The target is 6-carboxy-5,6,7,8-tetrahydropterin synthase from Actinomycetes.

Target sequence: MYQAHLTHTFHAAHRLPHLGGKCANLHGHTWTTTVTITTPQLTEDGTIIEFGAFKTRMRTWIDNNLDHAALLGTDDPLTPSLREQGCRVAEFGRAPYGPHPWPTVEAVAELIAYHAQTWLAQAENHADEHGTWYSDTPTRCRITQVTVQETPTNTATWTES

Starting minibinder sequence: MKIEVEEPYGLARIRFEGEGNKAEVLYDQQEKQAFVRYLEVAPGVYYKLKPIILADDIVEVDIYRVDKKGEEKLVAEVKVKLSR

Co-folded model of the target and the binder:
């Protein structure tokens, strides 16, 4: 089995008012996420995948959906207030940010893991004339792990089961 | 034959399992794109999954069983409406 670890950093604020304490205040982190791609077999060029395409899709998605955003729960009263003021809000509990109603480090890890499936699928597949992406052979690669680090000492890990 | 559907992230995932085959369709509502992935393929009989994007928030997956002669038979239609 071969693995590649692809890392991207973004800046976002969040709060977890349901937990109380310091986490109830809006605060920011520099977040670092690492996505792990696993395959049993290398390409004939000796690579897992073409990493440039995957990294571009990963970066673009994170930059458009998480970077410089406030990560807030859909039931957080701050959510409509910040939106009214023109802030970017990533609203946890709704698509595309998933069913978890609060932006915990664990929820962010799972969120990235779900969307990374499409970045991998685009990197491995061919589009047809209708824009559907196919593989004619069994898929080689999987997303097996995502880590999200919000502080030097606080990291959450999602693993494929 | 087992079919599982998840859609909590604006990403519908329709997984099929049957006769030693595993396959899935991913539909990304943000990008309005569908992806077909064949995870395991058994010898002799295999399955084709055909996603049809009916609307921005609706995807249908038609599942065909292909026998040794190459004859296709529709065995399931799975329609998913993504919430939100």
């Amino acid at each position: 089995m071969y693995q590649a670890h692809l890392t991207h950093t973004f800046h976002a604020a969040h709060r977890l008012p349901h937990l109380g304490g310091k986490c109830a205040n809006l605060h920011g982190h520099t977040w670092t996420t690492t996505v792990t791609i696993t395959t049993p077999q290398l390409t004939e060029d000796g690579t897992i995948i073409e990493f440039g395409a995957f990294k571009t899709r990963m970066r673009t998605w994170i930059d458009n959906n998480l970077d410089h955003a406030a990560l807030l729960g859909t039931d957080d009263p701050l959510t409509p207030s910040l939106r009214e003021q023109g802030c970017r809000v990533a609203e946890f509990g709704r698509a595309p940010y998933g069913p978890h109603p609060w932006p915990t480090v664990e929820a962010v890890a799972e969120l990235i893991a779900y969307h990374a499936q499409t970045w991998l699928a685009q990197a491995e597949n061919h589009a047809d004339e209708h824009g559907t992406w196919y593989s004619d052979t069994p898929t080689r690669c999987r997303i097996t792990q995502v880590t999200v680090q919000e502080t030097p000492t606080n990291t959450a890990t999602w693993t494929e089961s | 034959m087992k079919i599982e559907v998840e859609e909590p992230y604006g990403l519908a995932r329709i997984r099929f399992e049957g006769e030693g085959n595993k396959a899935e369709v991913l539909y990304d509502q943000q990008e309005k794109q569908a992806f077909v992935r064949y995870l395991e393929v058994a010898p002799g009989v295999y399955y084709k999954l055909k996603p049809i994007i009916l609307a921005d928030d609706i995807v249908e997956v038609d599942i065909y069983r292909v026998d040794k002669k190459g004859e296709e038979k529709l065995v399931a239609e799975v329609k998913v409406k993504l919430s939100r």

Every structure and binding verdict here comes from computation, and none from experiment.

The first design makes the replacement Y38→L on the binder's strand 4, where the tyrosine holds target T139 through a backbone hydrogen bond. With Y38→L, this binder is predicted to bind more tightly than the start. Leucine keeps that bond and rests against target P138, while binder R37 gains contact with target T139. A smaller side chain probably fits this target loop better than the aromatic ring. This becomes the working design, the base for further replacements.

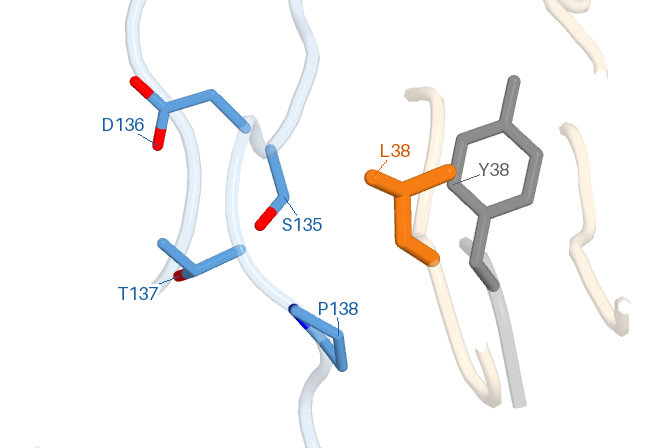
Y38→L beside target S135 to P138, with the old side chain gray, the new one orange and target residues blue. Here and below, any dashes link polar atoms that lie close in one sampled model; the text counts only contacts that most of the models share.

Next door, L39→E replaces a leucine that only grazes target P138 and T139. According to the prediction, it makes the binder worse at holding the target. Glutamate keeps just the faint contact with T139, and may pay for bringing a charge near the loop without a partner. L39 stays.

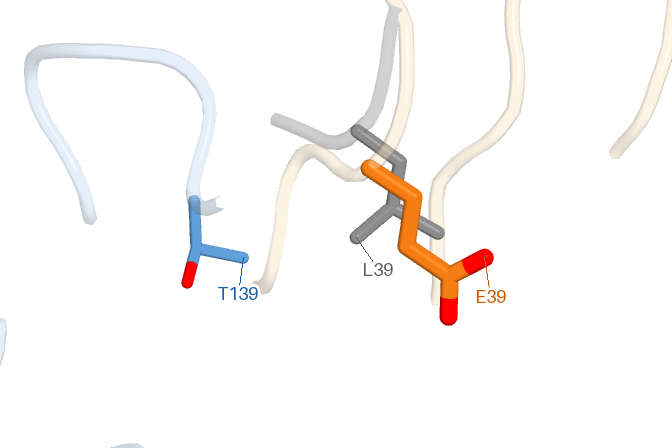
L39→E beside target T139.

R13→K + E31→L + L38→E changes an arginine on strand 2 that hydrogen-bonds to target Q117, a loop glutamate with no lasting contact, and the leucine against target P138. When these are applied, predicted binding should remain about the same. K13 keeps the bond to target Q117, L31 meets target Q122, and E38 trades its packing for a hydrogen bond to target T137 while keeping the backbone bond. Position 38 seems to accept a polar side chain, although gains and losses could be cancelling. None is kept.

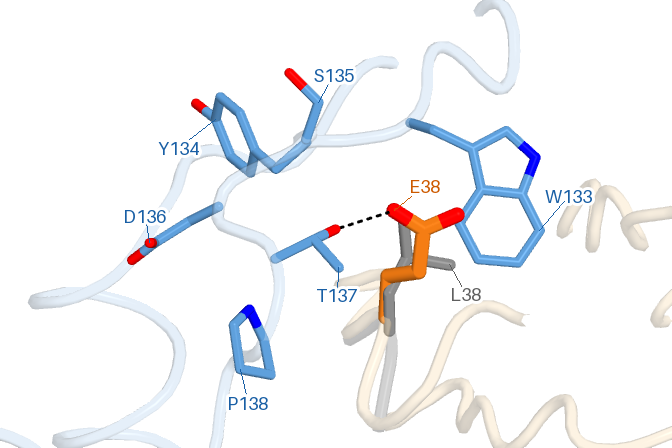
L38→E beside target W133 to P138.

In G10→P + L26→I + L39→Y, the original loop glycine brushes target A95 and P96, L26 on strand 3 lies against target Q117, and L39 skims target P138 and T139. Compared with the working design, the variant is predicted to bind more weakly. P10 nestles among target P96, L111, Y114 and H115, and Y39 leans on target T139, but I26 hardly reaches Q117 and binder R13 loses its bond there. The looser hold on Q117 or a stiffened loop could outweigh the added packing. The set is dropped.

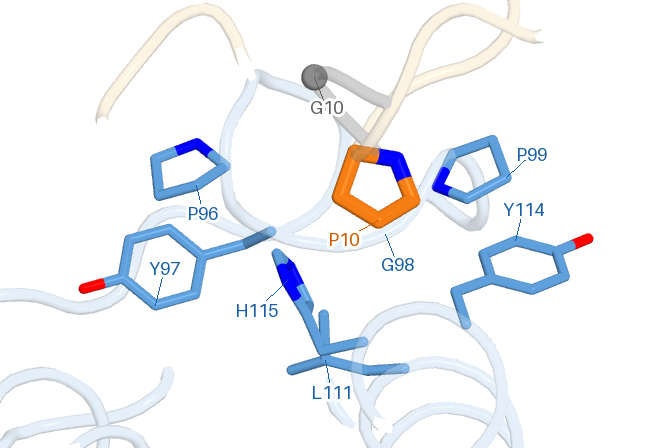
G10→P among target P96 to P99, L111, Y114 and H115.

R13→S + V36→M + R37→I alters the binder's hydrogen bond partner for target Q117 and two strand 4 residues. V36 pairs its backbone with target W133 and touches Y134. R37 lies along target A121 and T139, forms a salt bridge with E124 and bonds to the C141 backbone. The computed binding verdict: worsened. M36 adds backbone bonding to target S135, but S13 loses contact and I37 retains only the packing. Losing the arginines' polar links is a plausible cause, though neither is tested alone. The working design stands.

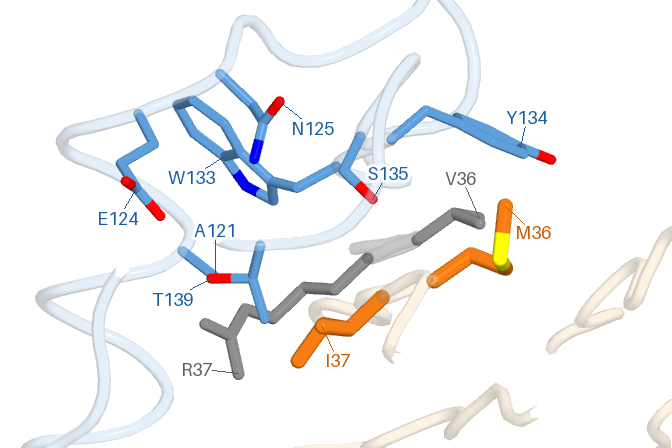
R37→I and V36→M near target A121, E124, W133, Y134, S135 and T139.

On strand 1, P8→K replaces a proline that sits against target P99 and Y114. Against the working design, it is expected to win on binding by a wide margin. Lysine stays on Y114 and forms a salt bridge with target E110, and binder E6 now also packs against Y114. The charge pair may help, as may freeing the strand from proline, which restricts the backbone and lacks an amide hydrogen. K8 is carried forward.

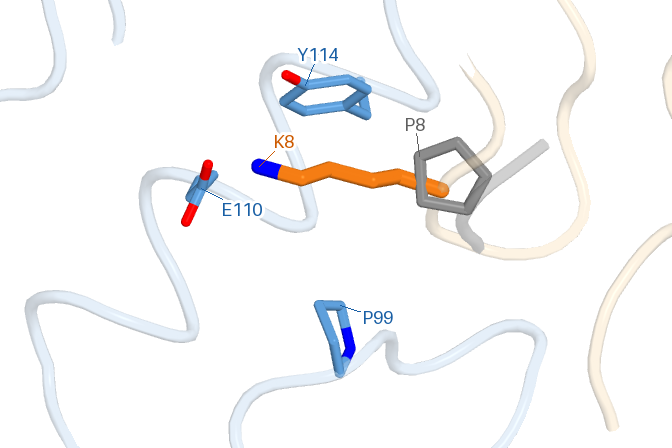
P8→K with target P99, E110 and Y114.

G18→D + K22→I + E72→A changes residues on strands 2, 3 and 7, none in regular contact with the target. As modelled, this binder holds the target about as well as the working design. The new side chains also stay out of the interface. Elsewhere, binder F35 and V36 pick up target N125, while E6 leaves target Y114 and Y9 loses a backbone bond to target H115. These shifts may offset one another, and the replacements are set aside.

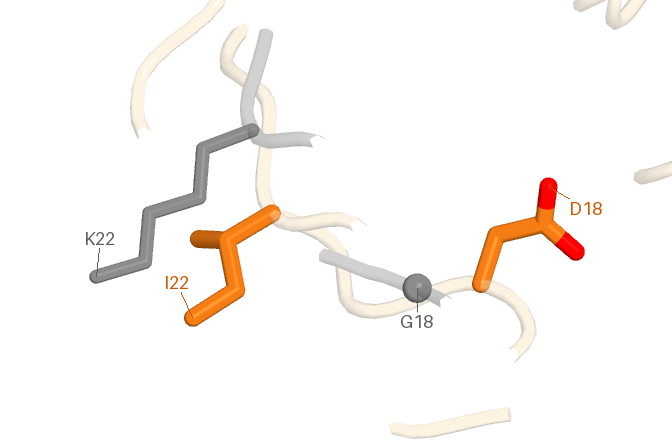
G18→D and K22→I, with the old binder laid onto the new pose and no target residue near enough to draw.

E6→A shortens a strand 1 glutamate that both hydrogen-bonds to target Y114 and rests against it. The prediction is that the binder becomes worse at holding the target. Alanine makes no lasting contact, so the lost link to Y114 is the simplest explanation. It is a tentative one, since the previous design loses the same link with no net cost. E6 is retained.

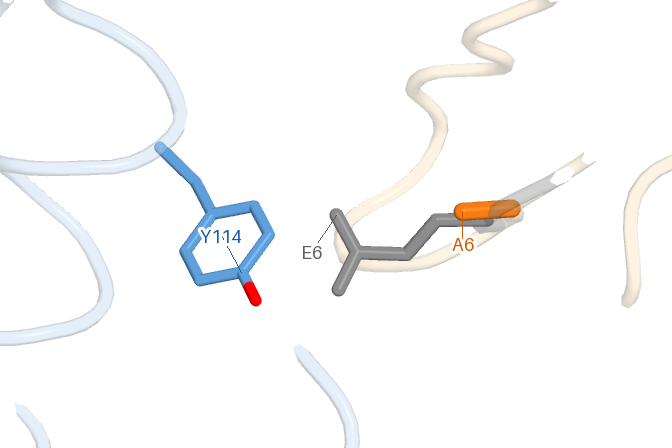
E6→A beside target Y114.

K48→R exchanges one positive residue for another on strand 5, where the lysine has no stable target partner at this stage. Once it is applied, the computed hold on the target should be essentially unchanged. Arginine finds no steady partner either, which probably explains the indifference. The working design keeps K48.

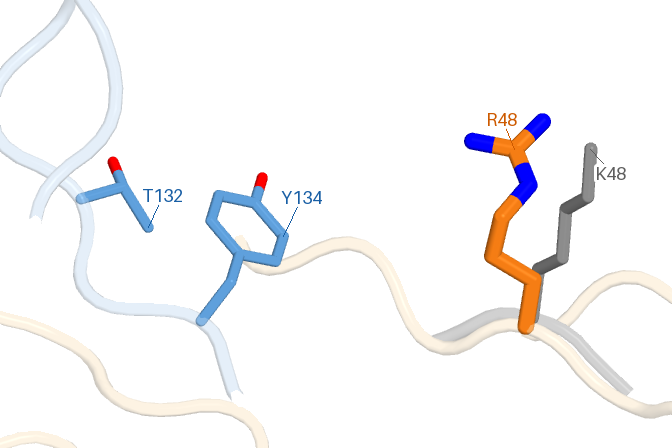
K48→R near target T132 and Y134.

K22→I + L49→A + D56→E involves strand 3, strand 5 and a loop, at positions that make no persistent target contact. Set beside the working design, the variant is predicted to bind tighter. Of the new residues, only A49 reaches the target, brushing T132 and W133. Binder F35 and V36 gain target N125 and R37 regains target A121, while E6 leaves target Y114 and Y9 loses its bond to target H115. Much the same shifts accompany the earlier tie containing K22→I, so the contacts do not explain the gain. All three replacements join the working design.

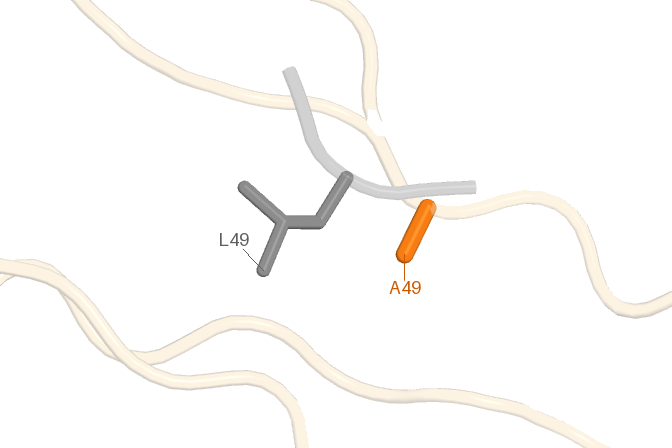
L49→A, with the old binder laid onto the new pose and no target residue near enough to draw.

L26→F + E31→P + A49→V replaces the leucine on target Q117, a glutamate that now grazes target Q122, and the alanine near target T132 and W133. The predicted verdict on binding: greatly worsened. F26 spans target Q117 and A121, P31 is out of contact, and V49 just reaches target G131. Despite some new contacts elsewhere, binder Q30 loses its hydrogen bonds to target W61 and N65 and its packing against P96. Proline may distort the loop carrying Q30, although the two bulkier side chains could also shift the binder. The set is discarded.

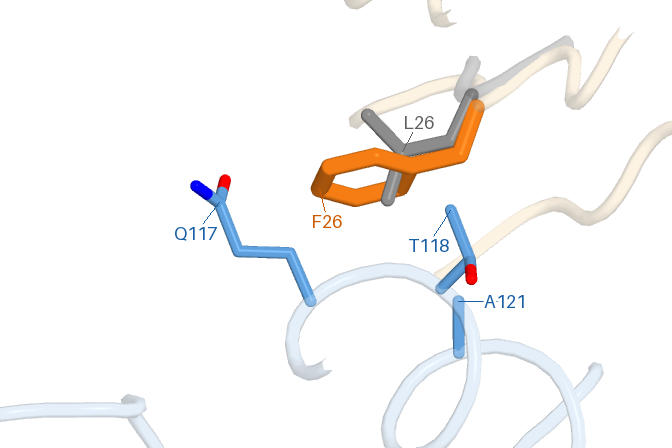
L26→F with target Q117, T118 and A121.

The next design is V36→A + Y46→I + R84→K. V36 touches target Y134 and bonds through its backbone to N125, Y46 on strand 5 covers target Y134 to D136, and R84 pairs its backbone with target A95, close to the like charge of R94. Against the working design, this set likely loses on predicted binding. A36 moves onto target W133 and adds a backbone bond to H126, I46 keeps only target Y134, and K84 loses the backbone pairing. Binder Q33 and F35 also come off W133. Thinner coverage of this target strand and loop may be responsible. Nothing is carried forward.

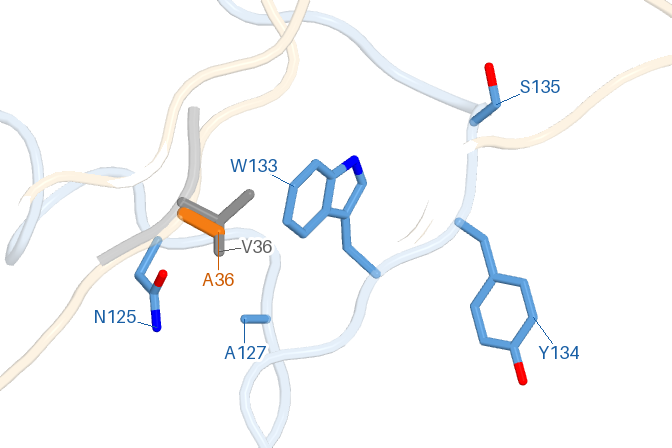
V36→A among target N125, A127 and W133 to S135.

E31→R reverses the charge of the binder loop residue that lightly touches target Q122. With this replacement, the binder is expected to bind much like the working design. Arginine hydrogen-bonds to Q122, and binder A49 gains a backbone bond to target W133. The new charge also lies near target R57, and repulsion may cancel the benefit. E31 remains.

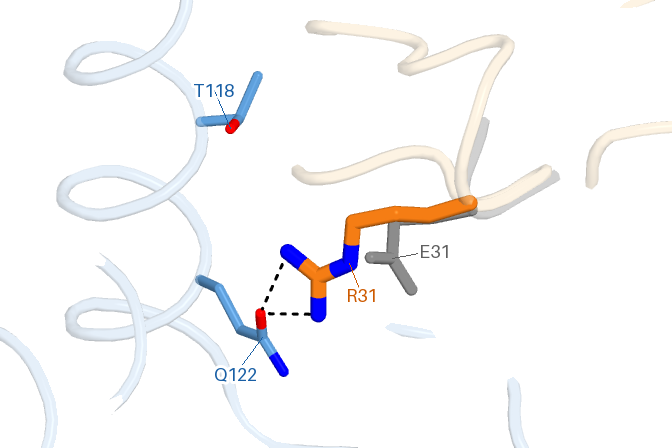
E31→R near target T118 and Q122.

L38→Y restores the starting residue where leucine now lies along target S135, D136 and T137 and pairs its backbone with T139. According to the prediction, this makes the binder far worse at holding the target. Tyrosine keeps only the backbone bond, binder R37 loses its hydrogen bond to T139, and binder Y46 comes off S135. As in the first design, the ring seems to fit this loop poorly, and here it appears to unsettle its neighbours. L38 stays.

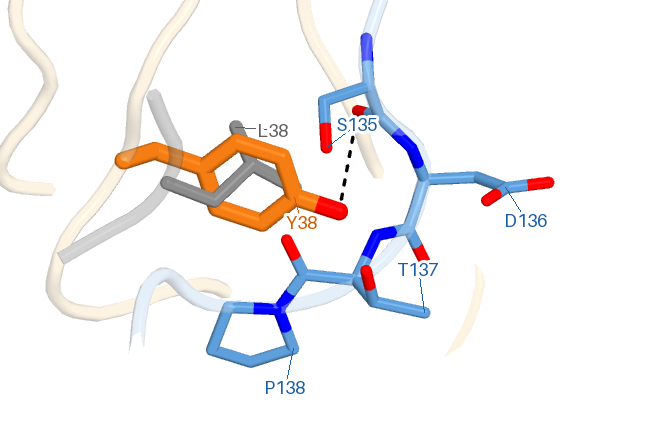
L38→Y beside target S135 to P138.

K8→I replaces the lysine that rests on target P99 and Y114 and forms a salt bridge with E110. When it is applied, modelled binding should hold roughly steady. Isoleucine keeps the packing without the salt bridge. The large gain from P8→K therefore probably owes more to removing proline while preserving packing than to the charge. K8 is left in place.

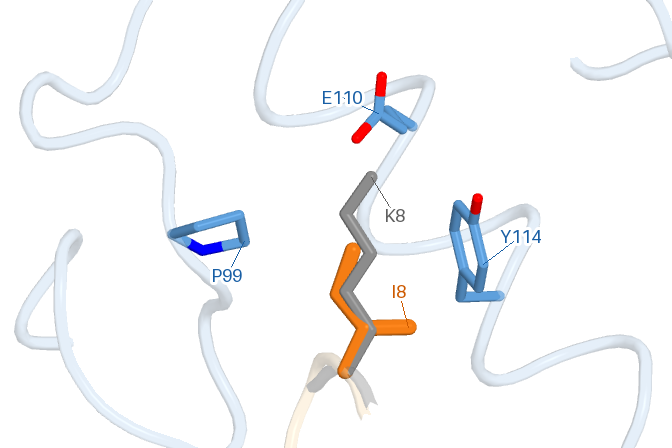
K8→I with target P99, E110 and Y114.

The best design overall carries P8→K + K22→I + Y38→L + L49→A + D56→E. It is predicted to bind far better than the start, and its interface is modelled with confidence.

Final sequence: MKIEVEEKYGLARIRFEGEGNIAEVLYDQQEKQAFVRLLEVAPGVYYKAKPIILAEDIVEVDIYRVDKKGEEKLVAEVKVKLSR

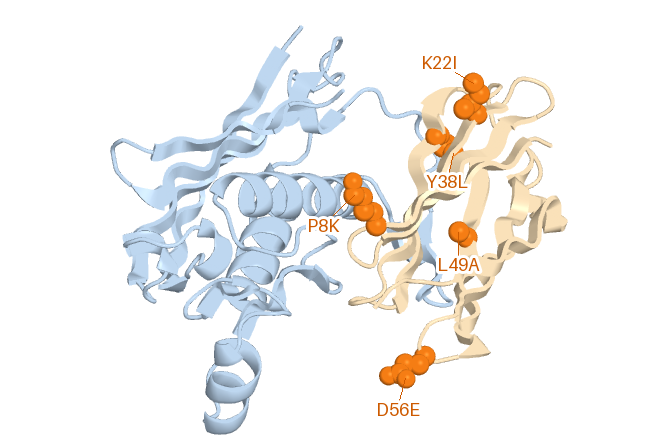
The final complex, with the target pale blue, the binder pale orange and the side chains that differ from the start as orange spheres.

The predictions favor a binder that lays strand 4 along the target's W133 to T139 stretch. Binder position 38 does best with a medium-sized side chain such as leucine. Around it, F35, V36 and Y46 supply aromatic and nonpolar coverage, and R37 reaches target E124 and the C141 backbone, although support for these residues comes only from contacts and combined replacements.

At the target helix bearing E110 and Y114, the predictions favor a non-proline residue at binder position 8 that can pack against target P99 and Y114, with lysine and isoleucine serving about equally. Binder Y9, L11 and L26 cover the same helix, and Q30 provides hydrogen bonds to target W61 and N65. Binder E6 and L39 are worth keeping despite their modest contacts, as are I22, A49 and E56 as a group.

The clearest things to avoid in the binder are tyrosine at 38 and proline at 8, followed by glutamate at 39 and alanine at 6. Combinations that put proline at 10 or 31, strip the polar links from R13 and R37, or shrink V36 and Y46 are also predicted to weaken binding, even when they add contacts elsewhere.